Client: How does a binder grip a site where greasy side chains lie among acids, bases and exposed backbone? My target is the histidine kinase domain of phytochrome 1 from Selaginella martensii, and my binder is an 88-residue minibinder.

Target: YIRQEIKNPLYGIMFTRTLMETTDLSEDQKQYVETGAVCEKQIRKILDDMDLESIEDGYLELDTTEFMMGTVMDAVISQGMITSKEKNLQLIRETPKEIKAMFLYGDQVRLQQVLADFLLNAIRFTPSSENWVGIKVATSRKRLGGVVHVMHLEFRITHPGVGLPEELVQEMFDRGRGMTQEGLGLSMCRKLVKLMNGEVEYIREAGKNYFLVSLELPLAQ

Starting binder: MRARIDFVLEIDKESADRLFDIFRGLAEPGEKVRVWIFKNGAGNNIFAPELVGEFTEEEVEEKIRIRDAYAERLGARNINVDWVNLDQ

Predicted complex (target, then binder):
Amino acid sequence: YIRQEIKNPLYGIMFTRTLMETTDLSEDQKQYVETGAVCEKQIRKILDDMDLESIEDGYLELDTTEFMMGTVMDAVISQGMITSKEKNLQLIRETPKEIKAMFLYGDQVRLQQVLADFLLNAIRFTPSSENWVGIKVATSRKRLGGVVHVMHLEFRITHPGVGLPEELVQEMFDRGRGMTQEGLGLSMCRKLVKLMNGEVEYIREAGKNYFLVSLELPLAQ
Amino acid sequence: MRARIDFVLEIDKESADRLFDIFRGLAEPGEKVRVWIFKNGAGNNIFAPELVGEFTEEEVEEKIRIRDAYAERLGARNINVDWVNLDQ
Repeated sequence: YIRQEIKNPLYGIMFTRTLMETTDLSEDQKQYVETGAVCEKQIRKILDDMDLESIEDGYLELDTTEFMMGTVMDAVISQGMITSKEKNLQLIRETPKEIKAMFLYGDQVRLQQVLADFLLNAIRFTPSSENWVGIKVATSRKRLGGVVHVMHLEFRITHPGVGLPEELVQEMFDRGRGMTQEGLGLSMCRKLVKLMNGEVEYIREAGKNYFLVSLELPLAQ
Repeated sequence: MRARIDFVLEIDKESADRLFDIFRGLAEPGEKVRVWIFKNGAGNNIFAPELVGEFTEEEVEEKIRIRDAYAERLGARNINVDWVNLDQ
């Protein structure tokens, strides 16, 4: 509610700046307009970091670079191994060899953050009576406009036991009555996946549960 | 039919942002727009929007025609368009 009260004036400032850019500006005035644009971007980033609904409104900008998927997976696995060992859990990985040297266009840091956070939550909600968690990756390719290859990536982050509390799953989908800190983190991860042209599901099957994270990123060749 | 229309084109970043706003503004209820924006190995800015919805073949052609016209007005080059029937 208070966030919306700030967003509306910000939209007005952004619109006014855009109109000014269509006029005859001196070089000093162009500099002032550019400085304002930088300030607007900074405010928008702060709002996005404080309010998960801003991600759905398109105010969070991803920092798209070329990156190697193997680097992301190594980092996620390393973080997961540390946490899983603290809980006496074995981390089981099933990753295709092709992933190691697969180059993609995307936000490497946000992708690593999302995968690490889902894995850490799977570990957190694995009861002490269990002894494993898993991460499996599957890939497929599609082509856009006949000229661009996009990789469809599926991540299955599996944990045994009863799984996440249903209330927490509802918070991840912004359907909860309140919002815990864990729920905010999961909701942010889901929204970041949507920004990467993806989807998140939480699936309960007999004796195990998993996050199914899918996303699509252009292949850098 | 349920169809996916994919555009791939070269356009500067500022014009790509404007074109994305136009694509979202033109989307009718029940239509979804996604986009990939990146700089390729040659340094070209690639804008690749995708429209998914329920269309007749005539509607697909019209959706393409309108969006191509806006892309051309904003200086897009090397416009490539394809579409697929998702019910197949």

Consultant: It has to cover nonpolar residues, such as the target's Leu144, Val148 and Pro218, while accommodating charged ones, such as Lys142 and Glu216. Every structure and binding effect I describe is computed rather than measured. Each mutant is compared with the parent sequence, meaning the best design so far.

Client: The binder's Trp36, on strand 2, lies against the target's Leu144, Val150, Asn197, Glu216 and Pro218, and hydrogen-bonds to the Glu216 backbone. Does W36H strengthen or weaken the complex?

Consultant: Weakens it greatly, by prediction, leaving no reliable bound arrangement. Histidine is probably too small and polar to replace an indole that spans this patch.

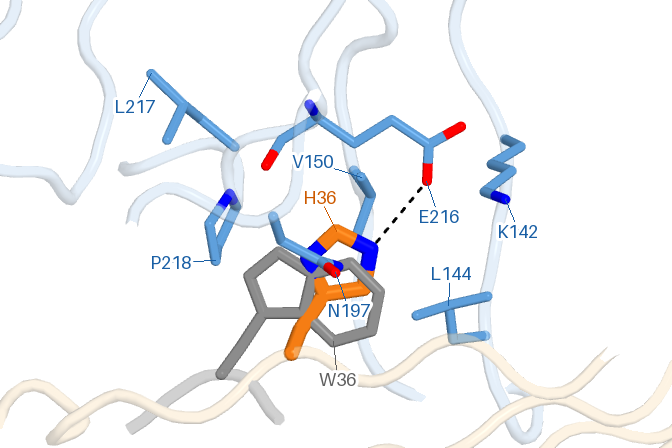
W36H is shown with the old side chain in gray, the new in orange, and target residues including Leu144, Glu216 and Pro218 in blue. Each close-up shows one of several predicted models, with close polar atoms joined by dashes; the text follows the consensus of the predictions, so the two can differ.

Client: Gly41, in a binder loop, makes a backbone hydrogen bond to the target's Tyr105. Is the G41R mutant a weaker or stronger partner?

Consultant: Much stronger, it appears from the prediction. Arg41 keeps that bond, rests against the target's Glu66, Ala220 and Gln221, forms a salt bridge with Glu66 and hydrogen-bonds to the Gln221 backbone. The long, positive side chain seems to reach partners that glycine cannot. This becomes the parent sequence.

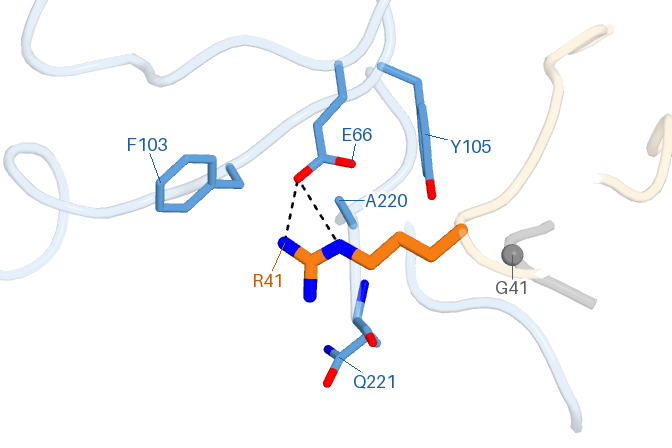
G41R is shown with the target's Glu66, Tyr105, Ala220 and Gln221.

Client: Asp17, on the binder's first helix, has no lasting target contact. What is your best estimate of whether D17K strengthens, weakens or preserves binding?

Consultant: Preserves it, by this prediction. Lys17 only grazes the target's Glu61, probably too lightly for the opposite charges to matter. The mutation is not kept.

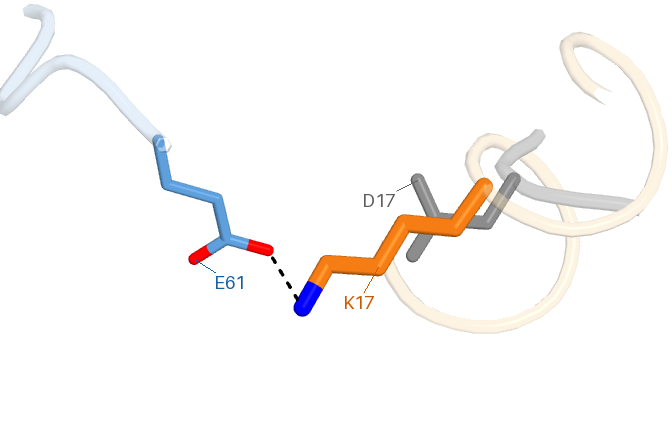
D17K is shown with the target's Glu61.

Client: The binder's Lys13, on helix 1, brushes the target's Glu61, and its Lys39, on strand 2, brushes Tyr105. Does K13L/K39F strengthen or weaken the complex?

Consultant: Weakens it sharply in the model, which cannot place the binder with confidence. Such faint original contacts do not explain this, and neither mutation can be singled out.

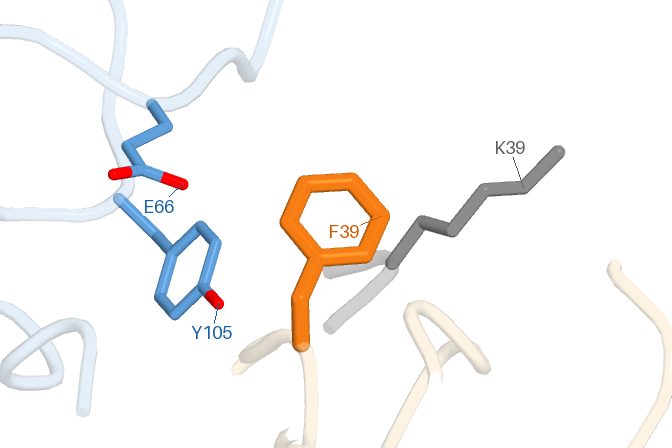
K39F is overlaid on the parent's pose beside the target's Glu66 and Tyr105.

Client: The binder's Arg41 pairs with the target's Glu66 and also contacts Tyr105, Ala220 and Gln221. Is R41E a weaker or stronger partner?

Consultant: Far weaker, the prediction suggests, with no dependable docking. Glutamate would remove the salt bridge and put a negative charge near Glu66, probably turning attraction into repulsion. Arg41 stays.

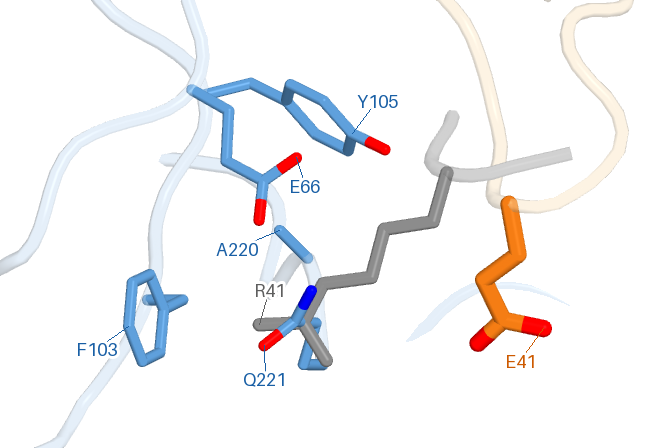
R41E is shown with the target's Glu66, Tyr105, Ala220 and Gln221.

Client: Glu50, on the binder's third strand, forms a salt bridge with the target's Lys142 but also sits near its Glu216. Would you estimate that E50S strengthens, weakens or preserves binding?

Consultant: Weakens it, by this computed estimate. Ser50 makes no persistent contact. The attraction to Lys142 apparently outweighs any repulsion from Glu216, so Glu50 stays.

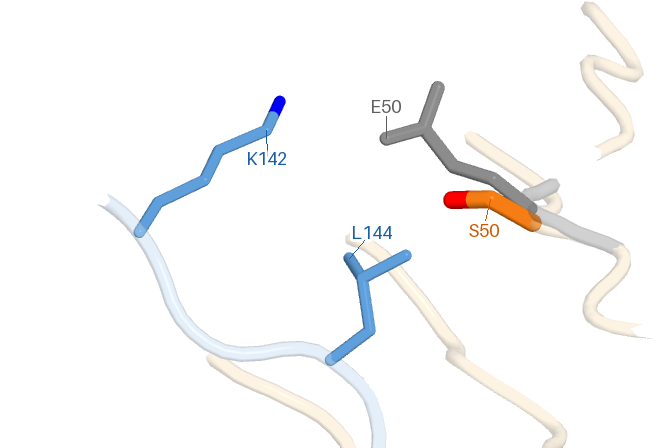
E50S is shown with the target's Lys142 and Leu144.

Client: The binder's Arg34, on strand 2, pairs with the target's Glu216, touches Asn197 and hydrogen-bonds to its backbone, and lies near the positive Lys142. Does R34K strengthen or weaken the complex?

Consultant: Strengthens it, as modelled. Lys34 loses the hydrogen bond but keeps the salt bridge and the Asn197 contact, still near Lys142. Elsewhere, the binder's Arg4 settles against Lys142 and its Asn80 against the target's Gly145. The slimmer cation may let the surfaces fit more closely. R34K joins the parent sequence.

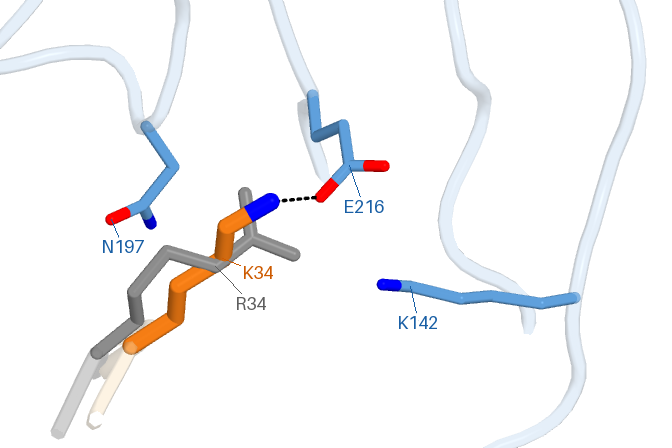
R34K is shown with the target's Lys142, Asn197 and Glu216.

Client: Along that binder strand, Phe38 covers the target's Tyr105, Val148 and Pro218, while Asn40 just reaches Tyr105. Is F38D/N40S a weaker or stronger partner?

Consultant: Much weaker, it appears, and no convincing complex is predicted. Putting a carboxylate on a largely nonpolar patch is the likely cost, although the two mutations are not separated.

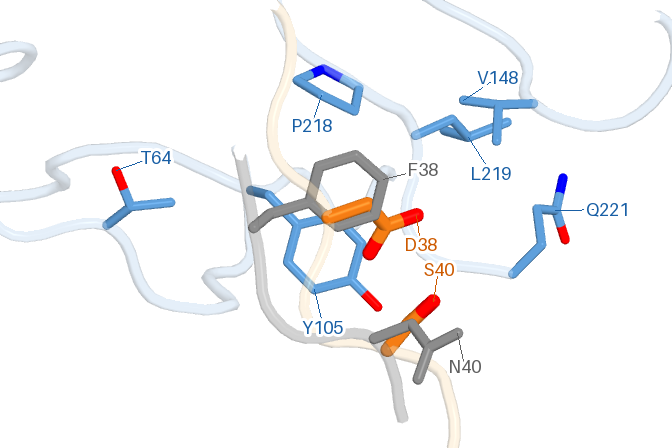
F38D/N40S is overlaid on the parent's pose beside the target's Tyr105, Val148 and Pro218.

Client: The binder's Asp17 has no regular partner, and its Lys39 skims the target's Tyr105. Your best estimate: does D17E/K39R strengthen, weaken or preserve binding?

Consultant: Preserves it, by prediction. Glu17 remains unengaged and Arg39 still skims Tyr105, while the charge of the binder's Arg4 is no longer close to the target's Lys142. Both mutations conserve charge at peripheral positions, which probably explains the tolerance. Neither is carried forward.

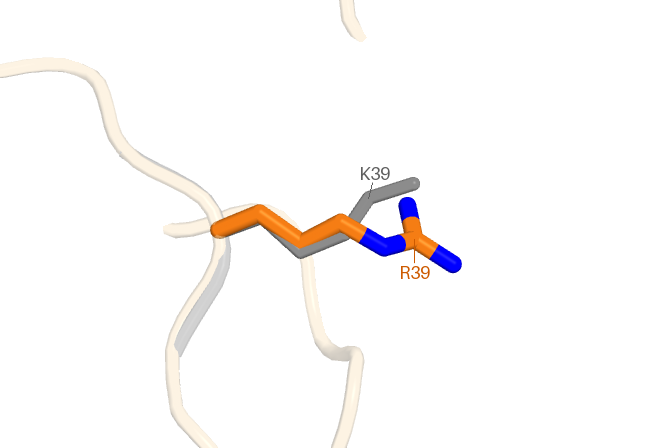
K39R is shown with the parent overlaid on the mutant's pose and no target residue near enough to draw.

Client: Arg4, on the binder's first strand, touches the target's Lys142 despite their like charges and hydrogen-bonds to the Arg143 backbone. The binder's Trp36 still spans the patch around Leu144 and Pro218. Does R4E/W36A strengthen or weaken the complex?

Consultant: Weakens it severely in the prediction, with no trustworthy placement. Losing the indole is a plausible cause, given W36H, and it could mask any effect of reversing the charge at position 4.

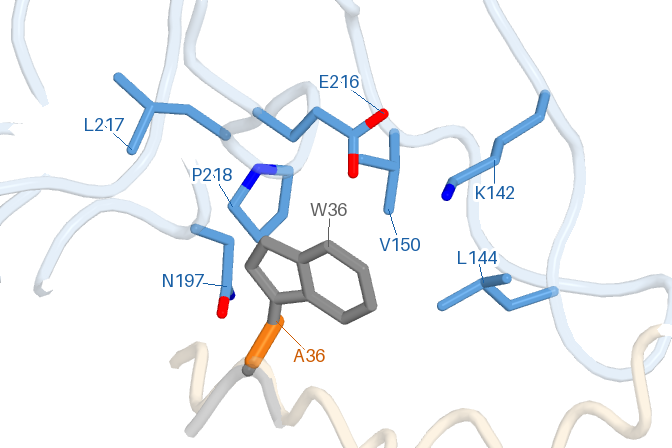
W36A is overlaid on the parent's pose beside the target's Leu144, Val150, Glu216 and Pro218.

Client: The binder's Ala48, on strand 3, lightly touches the target's Leu144. Is A48Y a weaker or stronger partner?

Consultant: Far weaker, it appears from the model, which finds no assured way to dock it. There may be too little room for a tyrosine ring, though no reliable contacts confirm that. Ala48 stays.

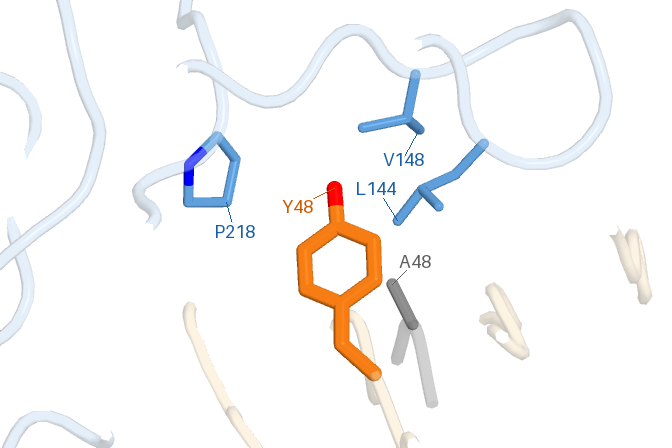
A48Y is shown with the target's Leu144, Val148 and Pro218.

Client: The binder's Asp6, on strand 1, rests on the target's Leu144 and hydrogen-bonds to the Gly145 backbone. Its Phe38 meets the target's Tyr105, Val148 and Pro218. Do you expect D6L/F38Y to strengthen, weaken or preserve binding?

Consultant: Weaken it greatly, by this prediction, and the binder shifts. Leu6 touches Leu144 but loses the hydrogen bond, and Tyr38 keeps Tyr105 and Pro218 but loses Val148. The binder's Arg4 also gives up its packing with Lys142 and its bond to Arg143, and its Val8 leaves Leu144. Losing a polar anchor could cause the slip, but this pair alone cannot assign blame.

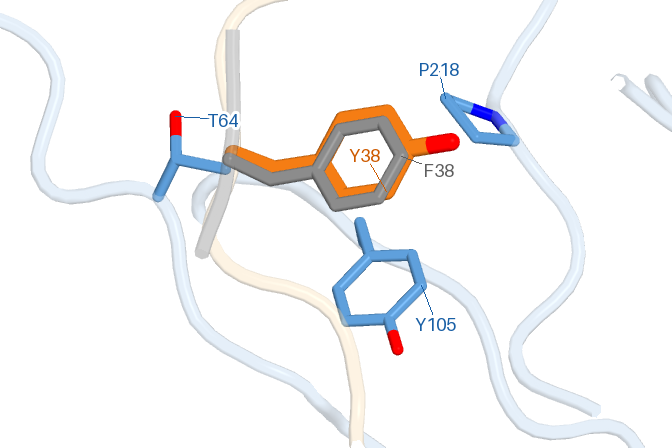
F38Y is shown with the target's Thr64, Tyr105 and Pro218, the parent overlaid on the mutant's pose.

Client: The binder's Asp6 has those same contacts with Leu144 and Gly145, while its Pro49, on strand 3, has no stable partner. Does D6S/P49F strengthen or weaken the complex?

Consultant: Strengthens it, as computed. Ser6 keeps both contacts, and Phe49 grazes Leu144. The binder's Arg41 regains a hydrogen bond to the target's Gln221 backbone, while Arg4 loses its bond to Arg143. Serine may supply the anchor without the cost of partly burying a charge, and replacing proline may steady the strand. Either could be responsible, and both enter the parent sequence.

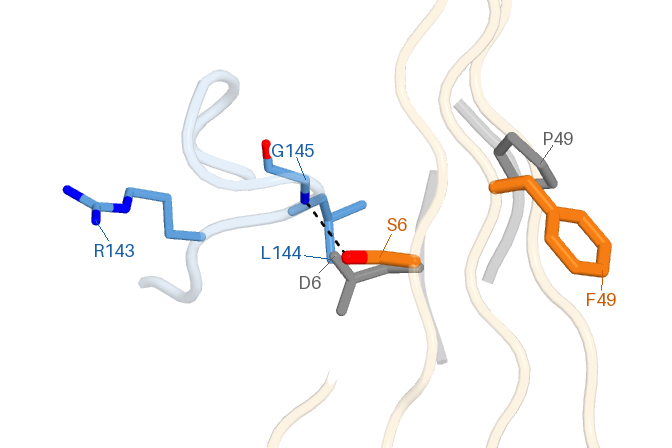
D6S/P49F is shown with the target's Arg143, Leu144 and Gly145.

Client: The binder's Arg4 now leans on the target's Lys142, and its Lys34, also near Lys142, touches Asn197 and pairs with Glu216. Is R4K/K34I a weaker or stronger partner?

Consultant: Much weaker, the model suggests, with the binder displaced. Ile34 keeps Asn197 but has no salt bridge, and Lys4 merely brings a like charge near Lys142. The binder's Ser6 loses its bond to Gly145, Val8 trades the target's Val147 for Gly145, and Trp36 leaves Asn197. The missing salt bridge is a reasonable suspect, but R4K may contribute.

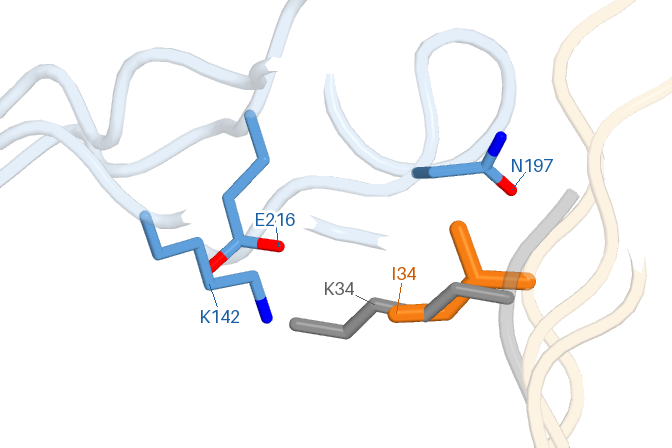
K34I is shown with the target's Lys142, Asn197 and Glu216.

Client: The binder's Phe38 still contacts the target's Tyr105, Val148 and Pro218. Could you estimate whether F38Y alone strengthens, weakens or preserves binding?

Consultant: Preserves it, by this computed estimate. Tyr38 loses Val148 but holds Tyr105 and Pro218, so either ring seems to serve. That points toward D6L as the trouble in D6L/F38Y, although the parent sequence has since changed. Phe38 stays.

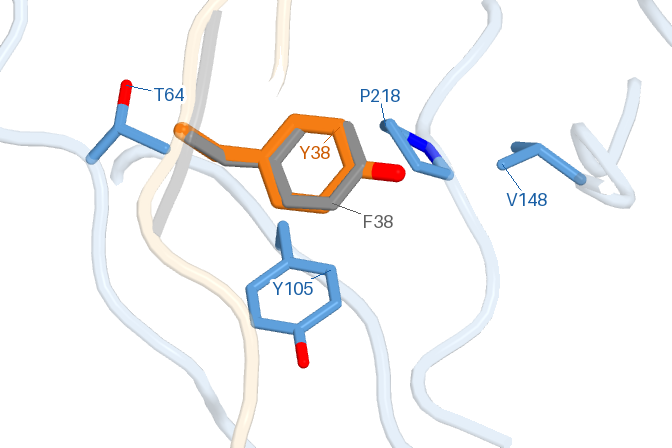
F38Y is shown with the target's Tyr105, Val148 and Pro218, the parent overlaid on the mutant's pose.

Client: Neither Phe55, on the binder's third strand, nor Asp68, on its second helix, consistently touches the target. Does F55M/D68R strengthen or weaken the complex?

Consultant: Does neither, in the prediction. Both new residues stay out of contact, which probably explains it. The bond from the binder's Arg41 to the target's Gln221 backbone drops out, apparently at little cost. The parent sequence is unchanged.

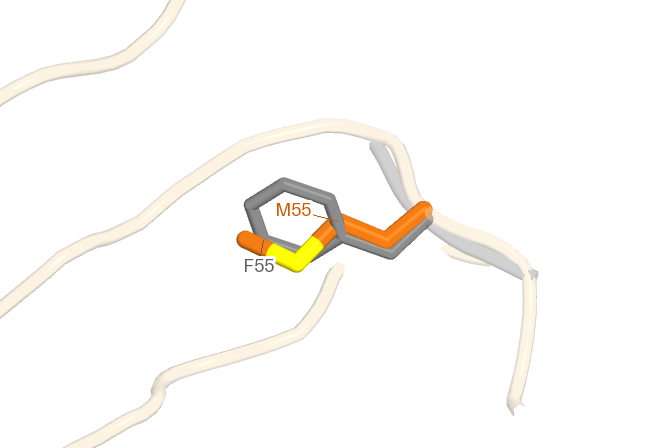
F55M is shown with the parent overlaid on the mutant's pose and no target residue within drawing range.

Client: The binder's Arg41 engages the target's Glu66, Tyr105, Ala220 and Gln221, and its Glu50 pairs with Lys142 near Glu216. Is R41A/E50D a weaker or stronger partner?

Consultant: Far weaker, it appears from the prediction. Ala41 retains only the backbone bond to Tyr105. Asp50 keeps the salt bridge, still near Glu216, and the binder's Lys34 gains packing against Glu216. The lost arginine side chain is the likelier cause, since glycine and glutamate also fare poorly there, but E50D is not tested alone.

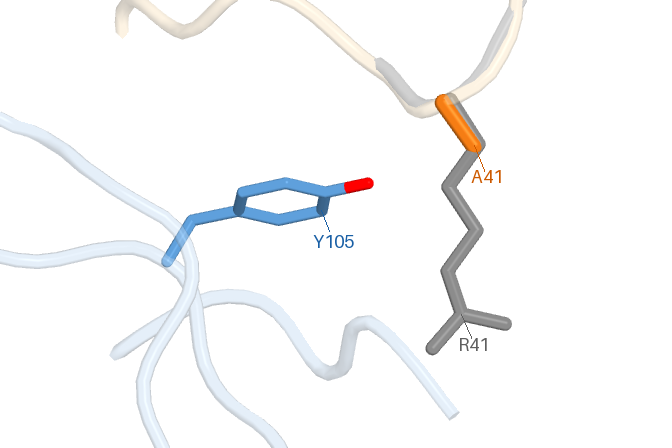
R41A is shown with the target's Tyr105, the parent overlaid on the mutant's pose.

Client: Which design comes out best overall?

Consultant: The one carrying D6S/R34K/G41R/P49F. It is predicted to bind far better than the start, and its interface is modelled with confidence.

Final binder: MRARISFVLEIDKESADRLFDIFRGLAEPGEKVKVWIFKNRAGNNIFAFELVGEFTEEEVEEKIRIRDAYAERLGARNINVDWVNLDQ

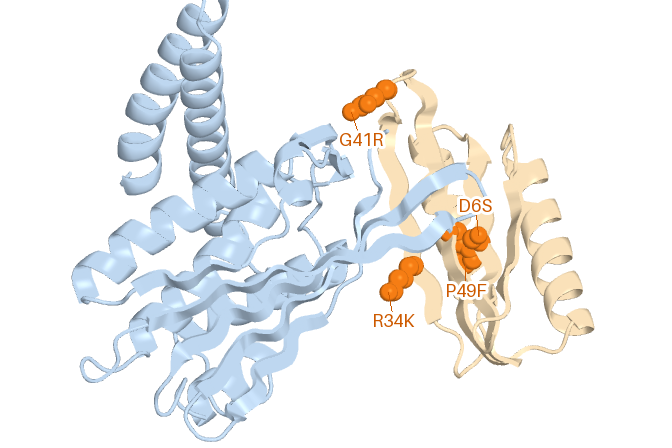
The whole final complex is shown with the target in pale blue, the binder in pale orange and side chains that differ from the start as orange spheres.

Client: So what does this target want from a binder?

Consultant: The predictions favor an aromatic center flanked by matched charges. The binder's Trp36 covers the target's Leu144, Val150 and Pro218 while bonding to the Glu216 backbone, and phenylalanine or tyrosine at position 38 meets Tyr105 and Pro218. Around them, the preferred binder residues are arginine at 41 for the target's Glu66, lysine at 34 for Glu216, and glutamate at 50 for Lys142. A small polar side chain at 6 bonds to the target's Gly145 backbone, while the binder's Val8, never varied here, covers Leu144, Val147 and Val148.

The predictions argue against shrinking Trp36, putting a bulky ring at 48, or removing the salt bridges. From paired mutations, and so less certainly, they also disfavor an acid at 38 and leucine at 6. Substitutions at 17, 55 and 68 make little predicted difference, but light contact does not guarantee freedom, as K13L/K39F shows.